Engineer: The target is endoribonuclease L-PSP from the Terrabacteria group: MVAELKSVGPYSLYRWAGDLLFISGQLPINPHTGLLEEGFKDQCARSLSNIQTILEGEGLTLNDIVKLTVLVDDLEDFNEVNEVFEEVFDQPYPSRSTFEAARLPKDALIEIEAIAIKS

The starting antibody Fv, numbered sequentially along each chain, is: VH: QVQLKESGPGILQPSQTLSLTCSFSGFSSSSSNLAASWIRQPSGKGLEWLAHIIFEDINTYNPSLKSRLKISKDTSNNQVFLKITSVDTADTATYYCVQKLFAYWGQGTSVTVSS VL: DIVLTQSPGSLAVSLGQRATISCRASESLSSLGDNYLHWYQQKPGQPPKLLIYRASNRASGIPDRFSGSGSRTDFTLTINPVEADDVATYYCQQRYRYPYTFGAGTKLEIK

A model of the two together, with the target as the first chain:
Amino acid sequence: MVAELKSVGPYSLYRWAGDLLFISGQLPINPHTGLLEEGFKDQCARSLSNIQTILEGEGLTLNDIVKLTVLVDDLEDFNEVNEVFEEVFDQPYPSRSTFEAARLPKDALIEIEAIAIKS
Amino acid sequence: QVQLKESGPGILQPSQTLSLTCSFSGFSSSSSNLAASWIRQPSGKGLEWLAHIIFEDINTYNPSLKSRLKISKDTSNNQVFLKITSVDTADTATYYCVQKLFAYWGQGTSVTVSS
Amino acid sequence: DIVLTQSPGSLAVSLGQRATISCRASESLSSLGDNYLHWYQQKPGQPPKLLIYRASNRASGIPDRFSGSGSRTDFTLTINPVEADDVATYYCQQRYRYPYTFGAGTKLEIK
Repeated sequence: MVAELKSVGPYSLYRWAGDLLFISGQLPINPHTGLLEEGFKDQCARSLSNIQTILEGEGLTLNDIVKLTVLVDDLEDFNEVNEVFEEVFDQPYPSRSTFEAARLPKDALIEIEAIAIKS
Repeated sequence: QVQLKESGPGILQPSQTLSLTCSFSGFSSSSSNLAASWIRQPSGKGLEWLAHIIFEDINTYNPSLKSRLKISKDTSNNQVFLKITSVDTADTATYYCVQKLFAYWGQGTSVTVSS
Repeated sequence: DIVLTQSPGSLAVSLGQRATISCRASESLSSLGDNYLHWYQQKPGQPPKLLIYRASNRASGIPDRFSGSGSRTDFTLTINPVEADDVATYYCQQRYRYPYTFGAGTKLEIK
């Protein structure tokens, strides 16, 4: 059983606006251990998996994502983002912004937020 | 470039646990994440998706078989596993592992549950 | 679960003629204008081989006599002209949402 994802502060885990679902940035925290995954690719995959869990709870899938914003600790990991996305997403890929943040919560290597649509 | 090889017991008895291994090779060496699926096909019949795994705690099962299935992985050895408990003759099939969203298929391993 | 109904279950087609195989989904497979329906060819003793992805796109190395069409719930695989090498069973598959499901297959034979 997958543990429940919850917000940890004064923000919603997600919000609907019409047919658009806005999903708060997901840190690569394993919901069962409360710890970050080790290594960049595992953190990237975990953040996407946390997004997928939220989507599935609302009857959506990764195929319903229109936009991803990818925040990384170090842009040298840009190609590893692409490698993980190629394994996780069917084409066509979501639109995307990827940029380096000065610092991410809990010293994470990556944080990913998503906007999805109910068709 | 990616090569997948399934292995299993070949033949087993009803009520036993079927254990399957998928071994992957030909990766670029930097990935520790092995998302994969298992598919089965009884002789002369159609294809049935069984399970998918991203992480040990992020996996999805075919609901009709969920109570008997366990998927797991050992990323350090490039392996994914599937267990099916309490097998019967209906579990006789060729079992495939697949990766890269069904782009790469293994050759399959034949499993017979003798009556 | 999304049920895929293929028809016919089998067909026999003369060399050089057109074969048409239908796949109908129990719910829409469309999101953002893309249809998450795929077609596979399987010859005896071999794993399935991808022919068409996302309803209408030919996979690498697939000749253009294979084509796919359709949207939402109704999809078609067309083989034109049929050649001897096309004797196989053809499956549709949806990857819109879990559990991923396959049609029951259509066996193509040369008459």

Analyst: All structures and binding effects here are computed, not measured.

Engineer: What comes of VL Ser31 to Val with VL Tyr96 to Gly? Both original residues hydrogen-bond to the target's Asn63 and Asp64, and the tyrosine also to Thr61.

Analyst: The pair is predicted to bind more weakly. Both replacements only graze the target. Losing hydrogen bonds to this polar loop and helix probably costs, though neither substitution can be blamed alone.

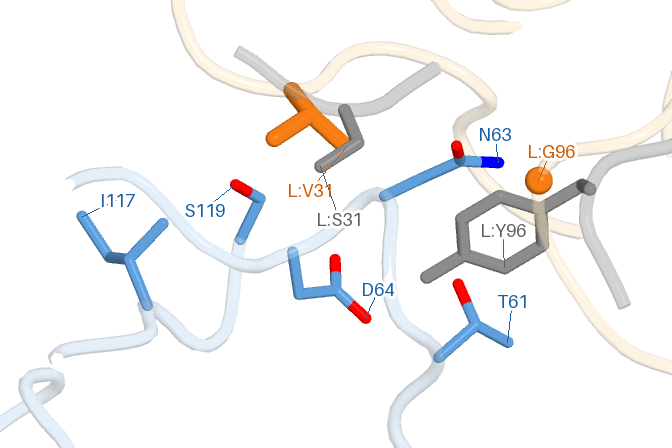
VL Ser31 to Val and VL Tyr96 to Gly near target Thr61, Asn63 and Asp64, with old side chains gray, new ones orange and target residues blue. These views use one predicted model apiece and draw its polar contacts as dashes; a bond that most other predictions lack is treated as absent in the text.

Engineer: And VH Phe55 to Leu? The ring in CDR-H2 rests against target Asp42 and Ala45.

Analyst: Predicted binding is improved, making this the current lead. Leucine meets the same helix residues, so the contacts don't explain the gain; a smaller, branched side chain may simply fit better.

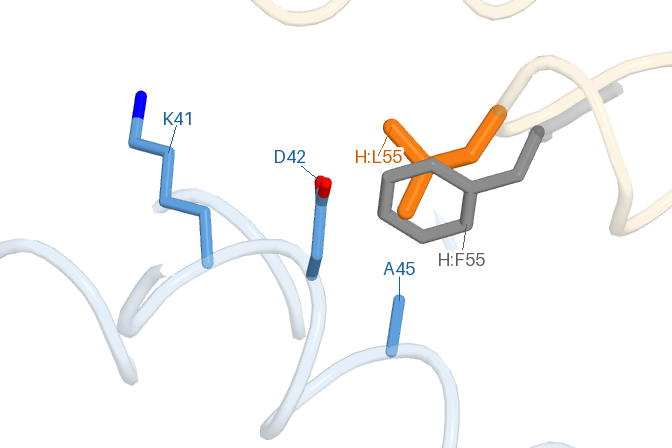
VH Phe55 to Leu beside target Lys41, Asp42 and Ala45, with the old binder overlaid on the new pose.

Engineer: Next come VL Leu32 to Phe and VL Tyr96 to Arg. The leucine lies against target Val66 and Ile117, and the tyrosine against Thr61, Asn63 and Asp64.

Analyst: Together they are expected to hurt badly. No reliable binding arrangement emerges, so there are no new contacts to interpret.

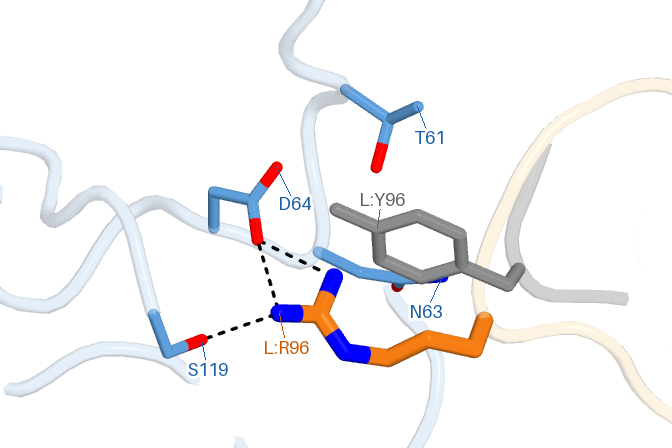
VL Tyr96 to Arg with target Thr61, Asn63 and Asp64.

Engineer: What about VL Arg54 to Gln? This CDR-L2 arginine hydrogen-bonds to the target's Gln91 backbone and leans on Gln91 and Pro92.

Analyst: It scores below the current lead. Glutamine keeps the Gln91 contacts and VH Lys100 now meets target Glu87, but the Pro92 contact disappears. Arginine's reach seems to matter.

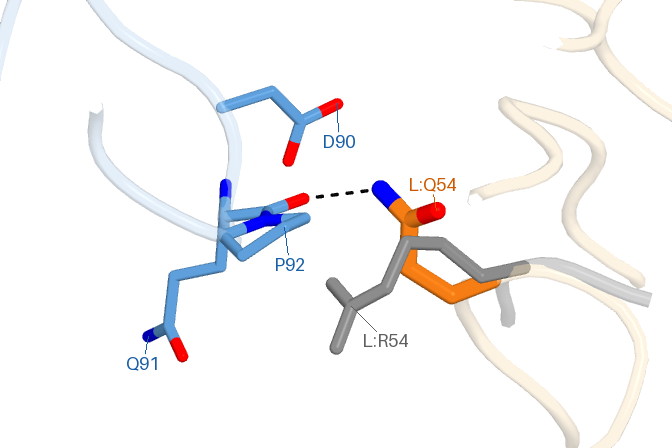
VL Arg54 to Gln beside target Asp90, Gln91 and Pro92.

Engineer: And VL Arg54 to Ser, at that same loop?

Analyst: Predicted binding is reduced. Serine retains the backbone hydrogen bond but loses the packing against target Gln91 and Pro92, suggesting that the bond alone is not enough.

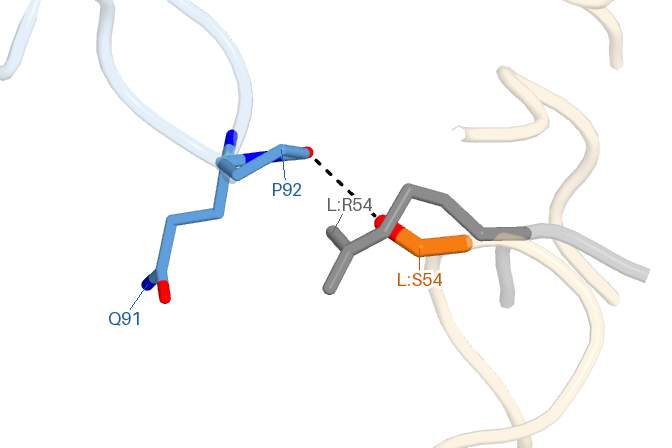
VL Arg54 to Ser near target Gln91 and Pro92.

Engineer: How does VL Arg95 to Gly fare? In CDR-L3, the arginine forms a salt bridge with target Asp90, while its backbone bonds to Asn63.

Analyst: It is predicted to be very damaging. The backbone bond survives, so the likely cause is the missing charge pair, perhaps with glycine's added flexibility.

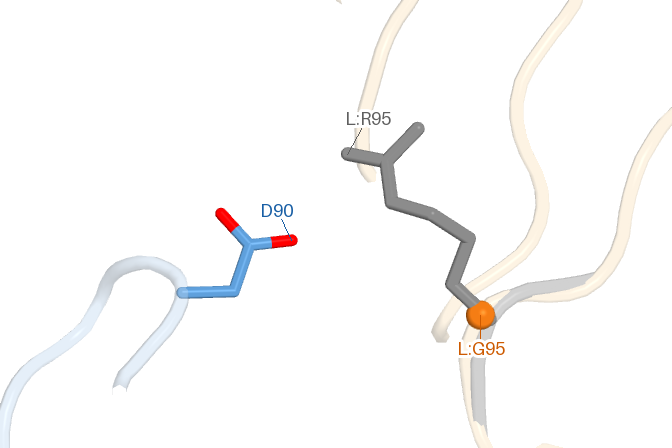
VL Arg95 to Gly near target Asp90.

Engineer: This round combines VH Lys100 to Glu and VL Leu32 to Thr. The lysine brushes target Glu87, and the leucine covers Val66 and Ile117.

Analyst: The variant scores far below the current lead. It docks differently, with VH Glu100 skimming target Thr33 and VL Thr32 skimming Asp73 and Ala102. Repulsion from Glu87, lost hydrophobic contact or both could disfavor the original site.

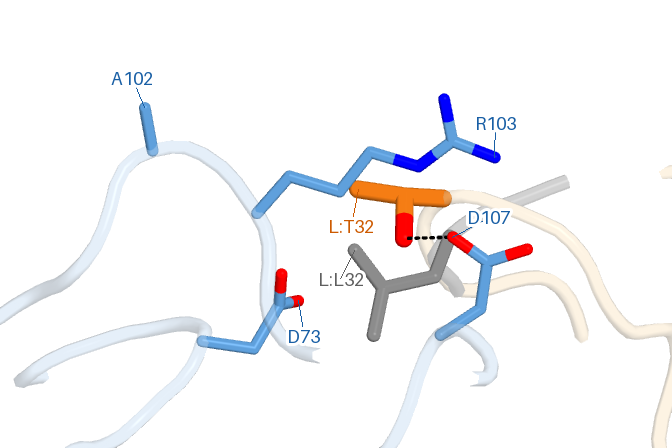
VL Leu32 to Thr near target Asp73 and Ala102, with the old binder overlaid on the new pose.

Engineer: Consider VL Arg54 to Gly plus VL Arg95 to Phe, replacing the partners of target Gln91, Pro92 and Asp90.

Analyst: Predicted binding is sharply reduced. Neither new residue holds a lasting contact, and VL Ser31 loses its bond to the target's Asn63 backbone. Releasing the Asp90 loop plausibly loosens neighboring contacts too.

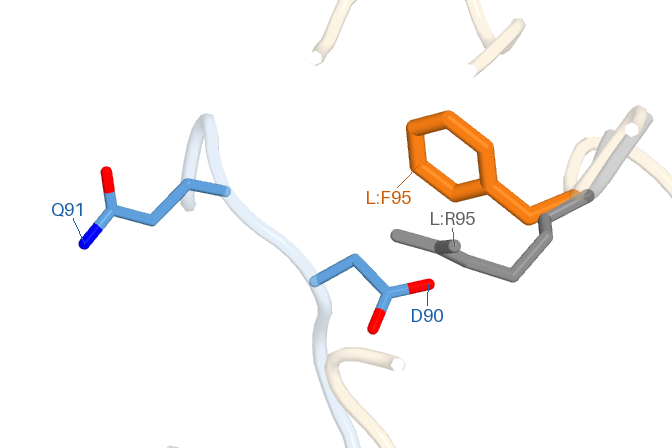
VL Arg95 to Phe near target Asp90 and Gln91.

Engineer: What of VL Ser31 to Lys with VL Tyr36 to Met? In CDR-L1, the serine bonds to target Asn63 and Asp64, and the tyrosine sits against Asn63 and Asp90.

Analyst: This is predicted to bind much more weakly. Lysine gains a salt bridge to target Asp64, but methionine only grazes Asp90 and Gln91. VL Leu32 leaves target Val66, and VL Arg54 and VL Arg95 lose their bonds to Gln91 and Asn63. The new charge pair apparently cannot offset that disruption.

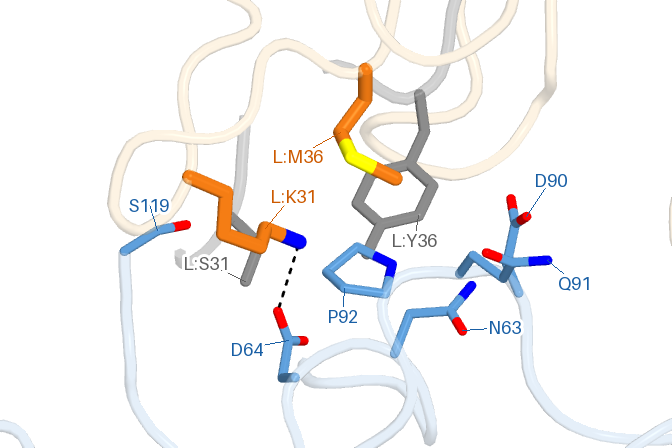
VL Ser31 to Lys and VL Tyr36 to Met among target Asn63, Asp64, Asp90 and Gln91.

Engineer: And VL Ser31 to Pro with VL Arg97 to Leu? Besides the serine's bonds, that involves the arginine's bond to the target's Gly59 backbone and its contact with Thr61.

Analyst: The combination is expected to hurt severely, and its placement on the target is uncertain. Neither new side chain can hydrogen-bond and proline constrains the loop, either of which might contribute.

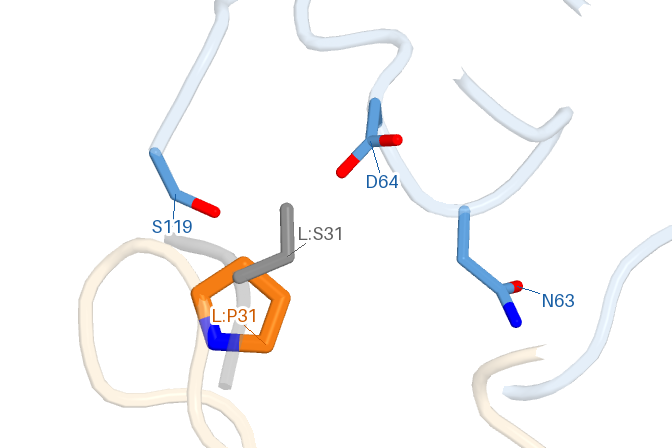
VL Ser31 to Pro near target Asn63, Asp64 and Ser119.

Engineer: Now take VL Leu32 to Met and VL Tyr98 to Phe. The leucine contacts target Val66 and Ile117; the tyrosine only brushes Gln52 and Glu56.

Analyst: The pair is predicted to be advantageous and becomes the current lead. Methionine keeps both hydrophobic partners and also reaches target Asp64, while phenylalanine grazes Gln52. A flexible nonpolar chain may suit those strands, though either substitution could be responsible.

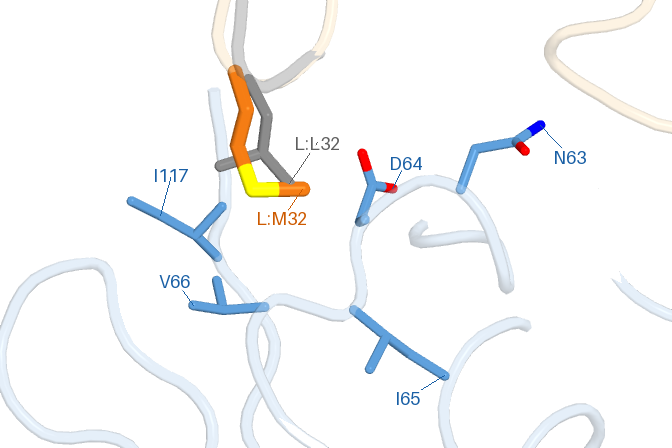
VL Leu32 to Met beside target Asp64, Val66 and Ile117.

Engineer: What happens with VH Leu34 to Phe and VH Leu101 to His? The former has no consistent target contact, and the latter, in CDR-H3, rests on target Asp90.

Analyst: This variant is predicted to bind more tightly and takes over as the current lead. Histidine hydrogen-bonds to the target's Glu86 and Phe89 backbone and nestles against Phe89 and Asp90. VH Phe34 skims target Glu87, and VL Tyr36 gains contact with Pro92. A polar ring plausibly suits the exposed backbone at this helix end, but its effect isn't isolated.

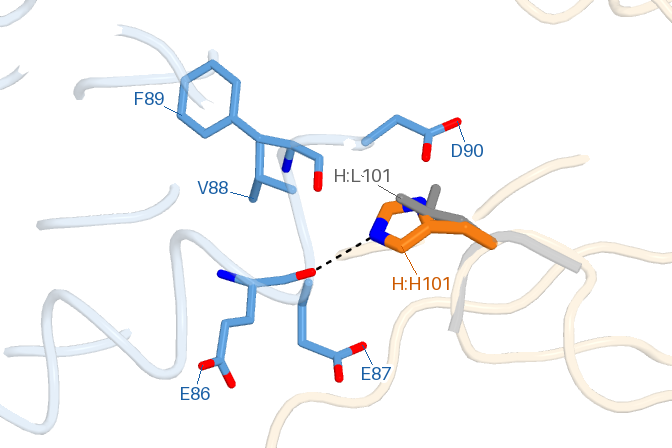
VH Leu101 to His beside target Glu86, Phe89 and Asp90.

Engineer: Then VH His101 to Ala with VL Tyr96 to Leu? That alters the histidine just described and the tyrosine lying along target Thr61, Asn63 and Asp64.

Analyst: Predicted binding is greatly reduced, with no dependable docking geometry. Removing polar rings from separate parts of the interface may leave too little anchoring.

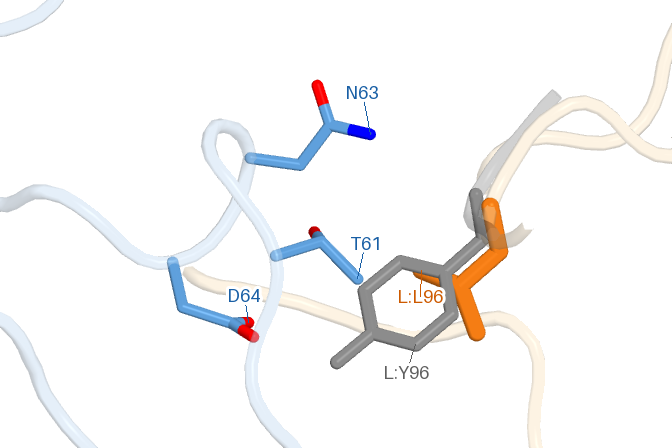
VL Tyr96 to Leu near target Thr61, Asn63 and Asp64, with the variant overlaid on the earlier pose.

Engineer: How about VL Ser31 to Tyr alone, where the serine bonds to target Asn63 and Asp64?

Analyst: It is predicted to be highly damaging. The antibody shifts, putting the tyrosine against target Gln91 and Tyr93. The ring is probably too bulky for serine's spot.

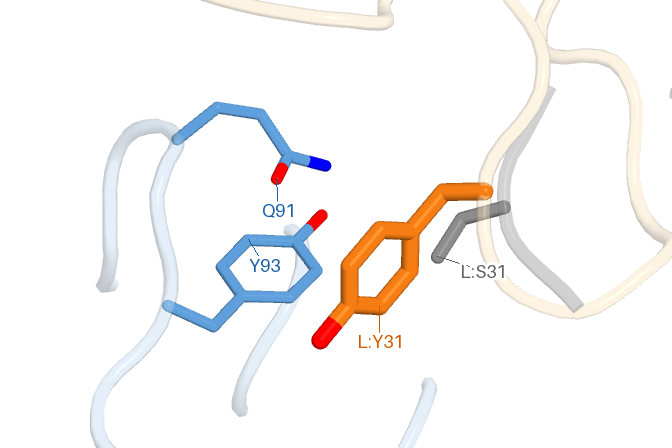
VL Ser31 to Tyr beside target Gln91 and Tyr93, with the old binder overlaid on the new pose.

Engineer: And VL Arg95 to His, at the salt bridge with target Asp90?

Analyst: That is expected to hurt. The backbone bond to target Asn63 stays, but the bridge goes, as do the contacts of VH Ile54 with target Val88 and VL Tyr36 with Pro92. Shorter and mostly neutral, histidine seems a poor partner for the aspartate.

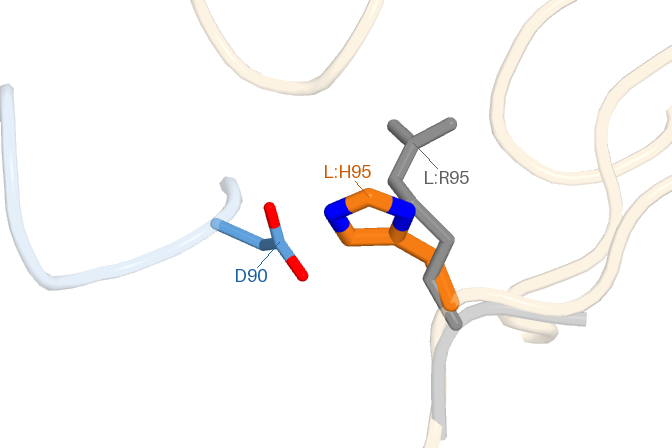
VL Arg95 to His near target Asp90.

Engineer: What about VL Ser31 to Asn with VL Phe98 to Leu? The serine bonds to target Asn63 and Asp64, and the phenylalanine just brushes Gln52.

Analyst: It scores well below the current lead. Asparagine keeps those bonds and adds target Ser119, while leucine makes no lasting contact. VL Tyr96 loses target Thr61, and VH Ile54 loses Val88. Either substitution might unsettle the surrounding loops enough to outweigh the added bond.

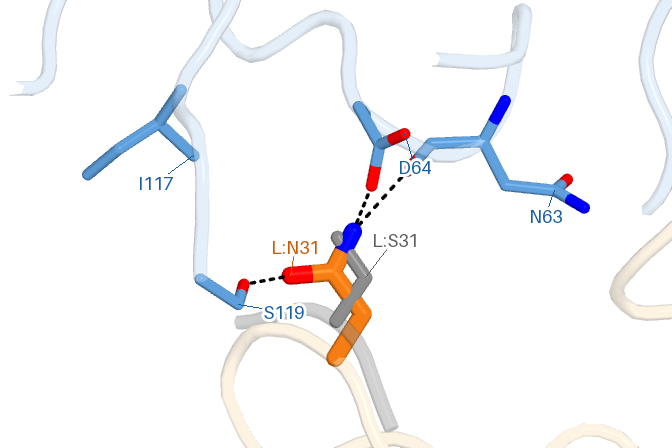
VL Ser31 to Asn beside target Asn63, Asp64 and Ser119.

Engineer: Which design is best overall?

Analyst: The one carrying VH Leu34 to Phe, VH Phe55 to Leu, VH Leu101 to His, VL Leu32 to Met and VL Tyr98 to Phe. It is predicted to bind much more tightly than the start, with a confidently modelled interface: VH: QVQLKESGPGILQPSQTLSLTCSFSGFSSSSSNFAASWIRQPSGKGLEWLAHIILEDINTYNPSLKSRLKISKDTSNNQVFLKITSVDTADTATYYCVQKHFAYWGQGTSVTVSS VL: DIVLTQSPGSLAVSLGQRATISCRASESLSSMGDNYLHWYQQKPGQPPKLLIYRASNRASGIPDRFSGSGSRTDFTLTINPVEADDVATYYCQQRYRFPYTFGAGTKLEIK

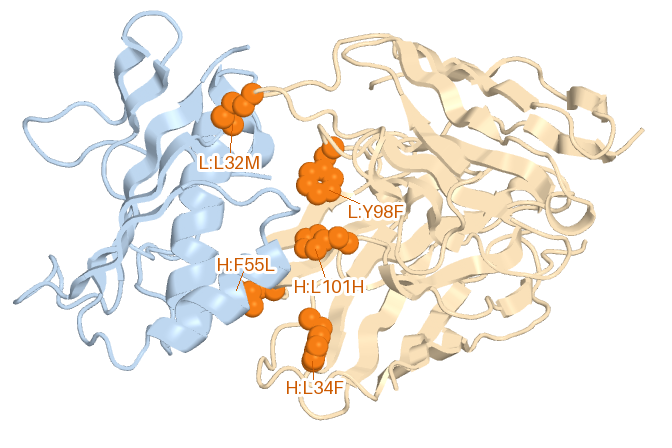
The whole final complex, with the target pale blue, the binder pale orange and side chains that differ from the start as orange spheres.

Engineer: So what does this target want from a binder?

Analyst: Around target Asp90, Gln91 and Pro92, the predictions favor long, positive side chains: VL Arg95 for the salt bridge and VL Arg54 for reach. Along target Gly59 to Asp64, they favor hydrogen bonding from small VL Ser31, aromatic VL Tyr96 and VL Arg97, though the last two are only tested in pairs.

Target Val66 and Ile117 appear to suit a flexible nonpolar residue such as VL Met32, and Asp42 and Ala45 favor leucine over phenylalanine at VH position 55. The best model also places polar VH His101 against the target's Glu86 and Phe89 backbone, and pairs VH Lys100 with target Glu87 and VH Asp57 with target Arg46.

The predictions argue against shortening VL Arg54 or VL Arg95, adding bulk at VL position 31, and gaining a new polar contact at the expense of the surrounding network.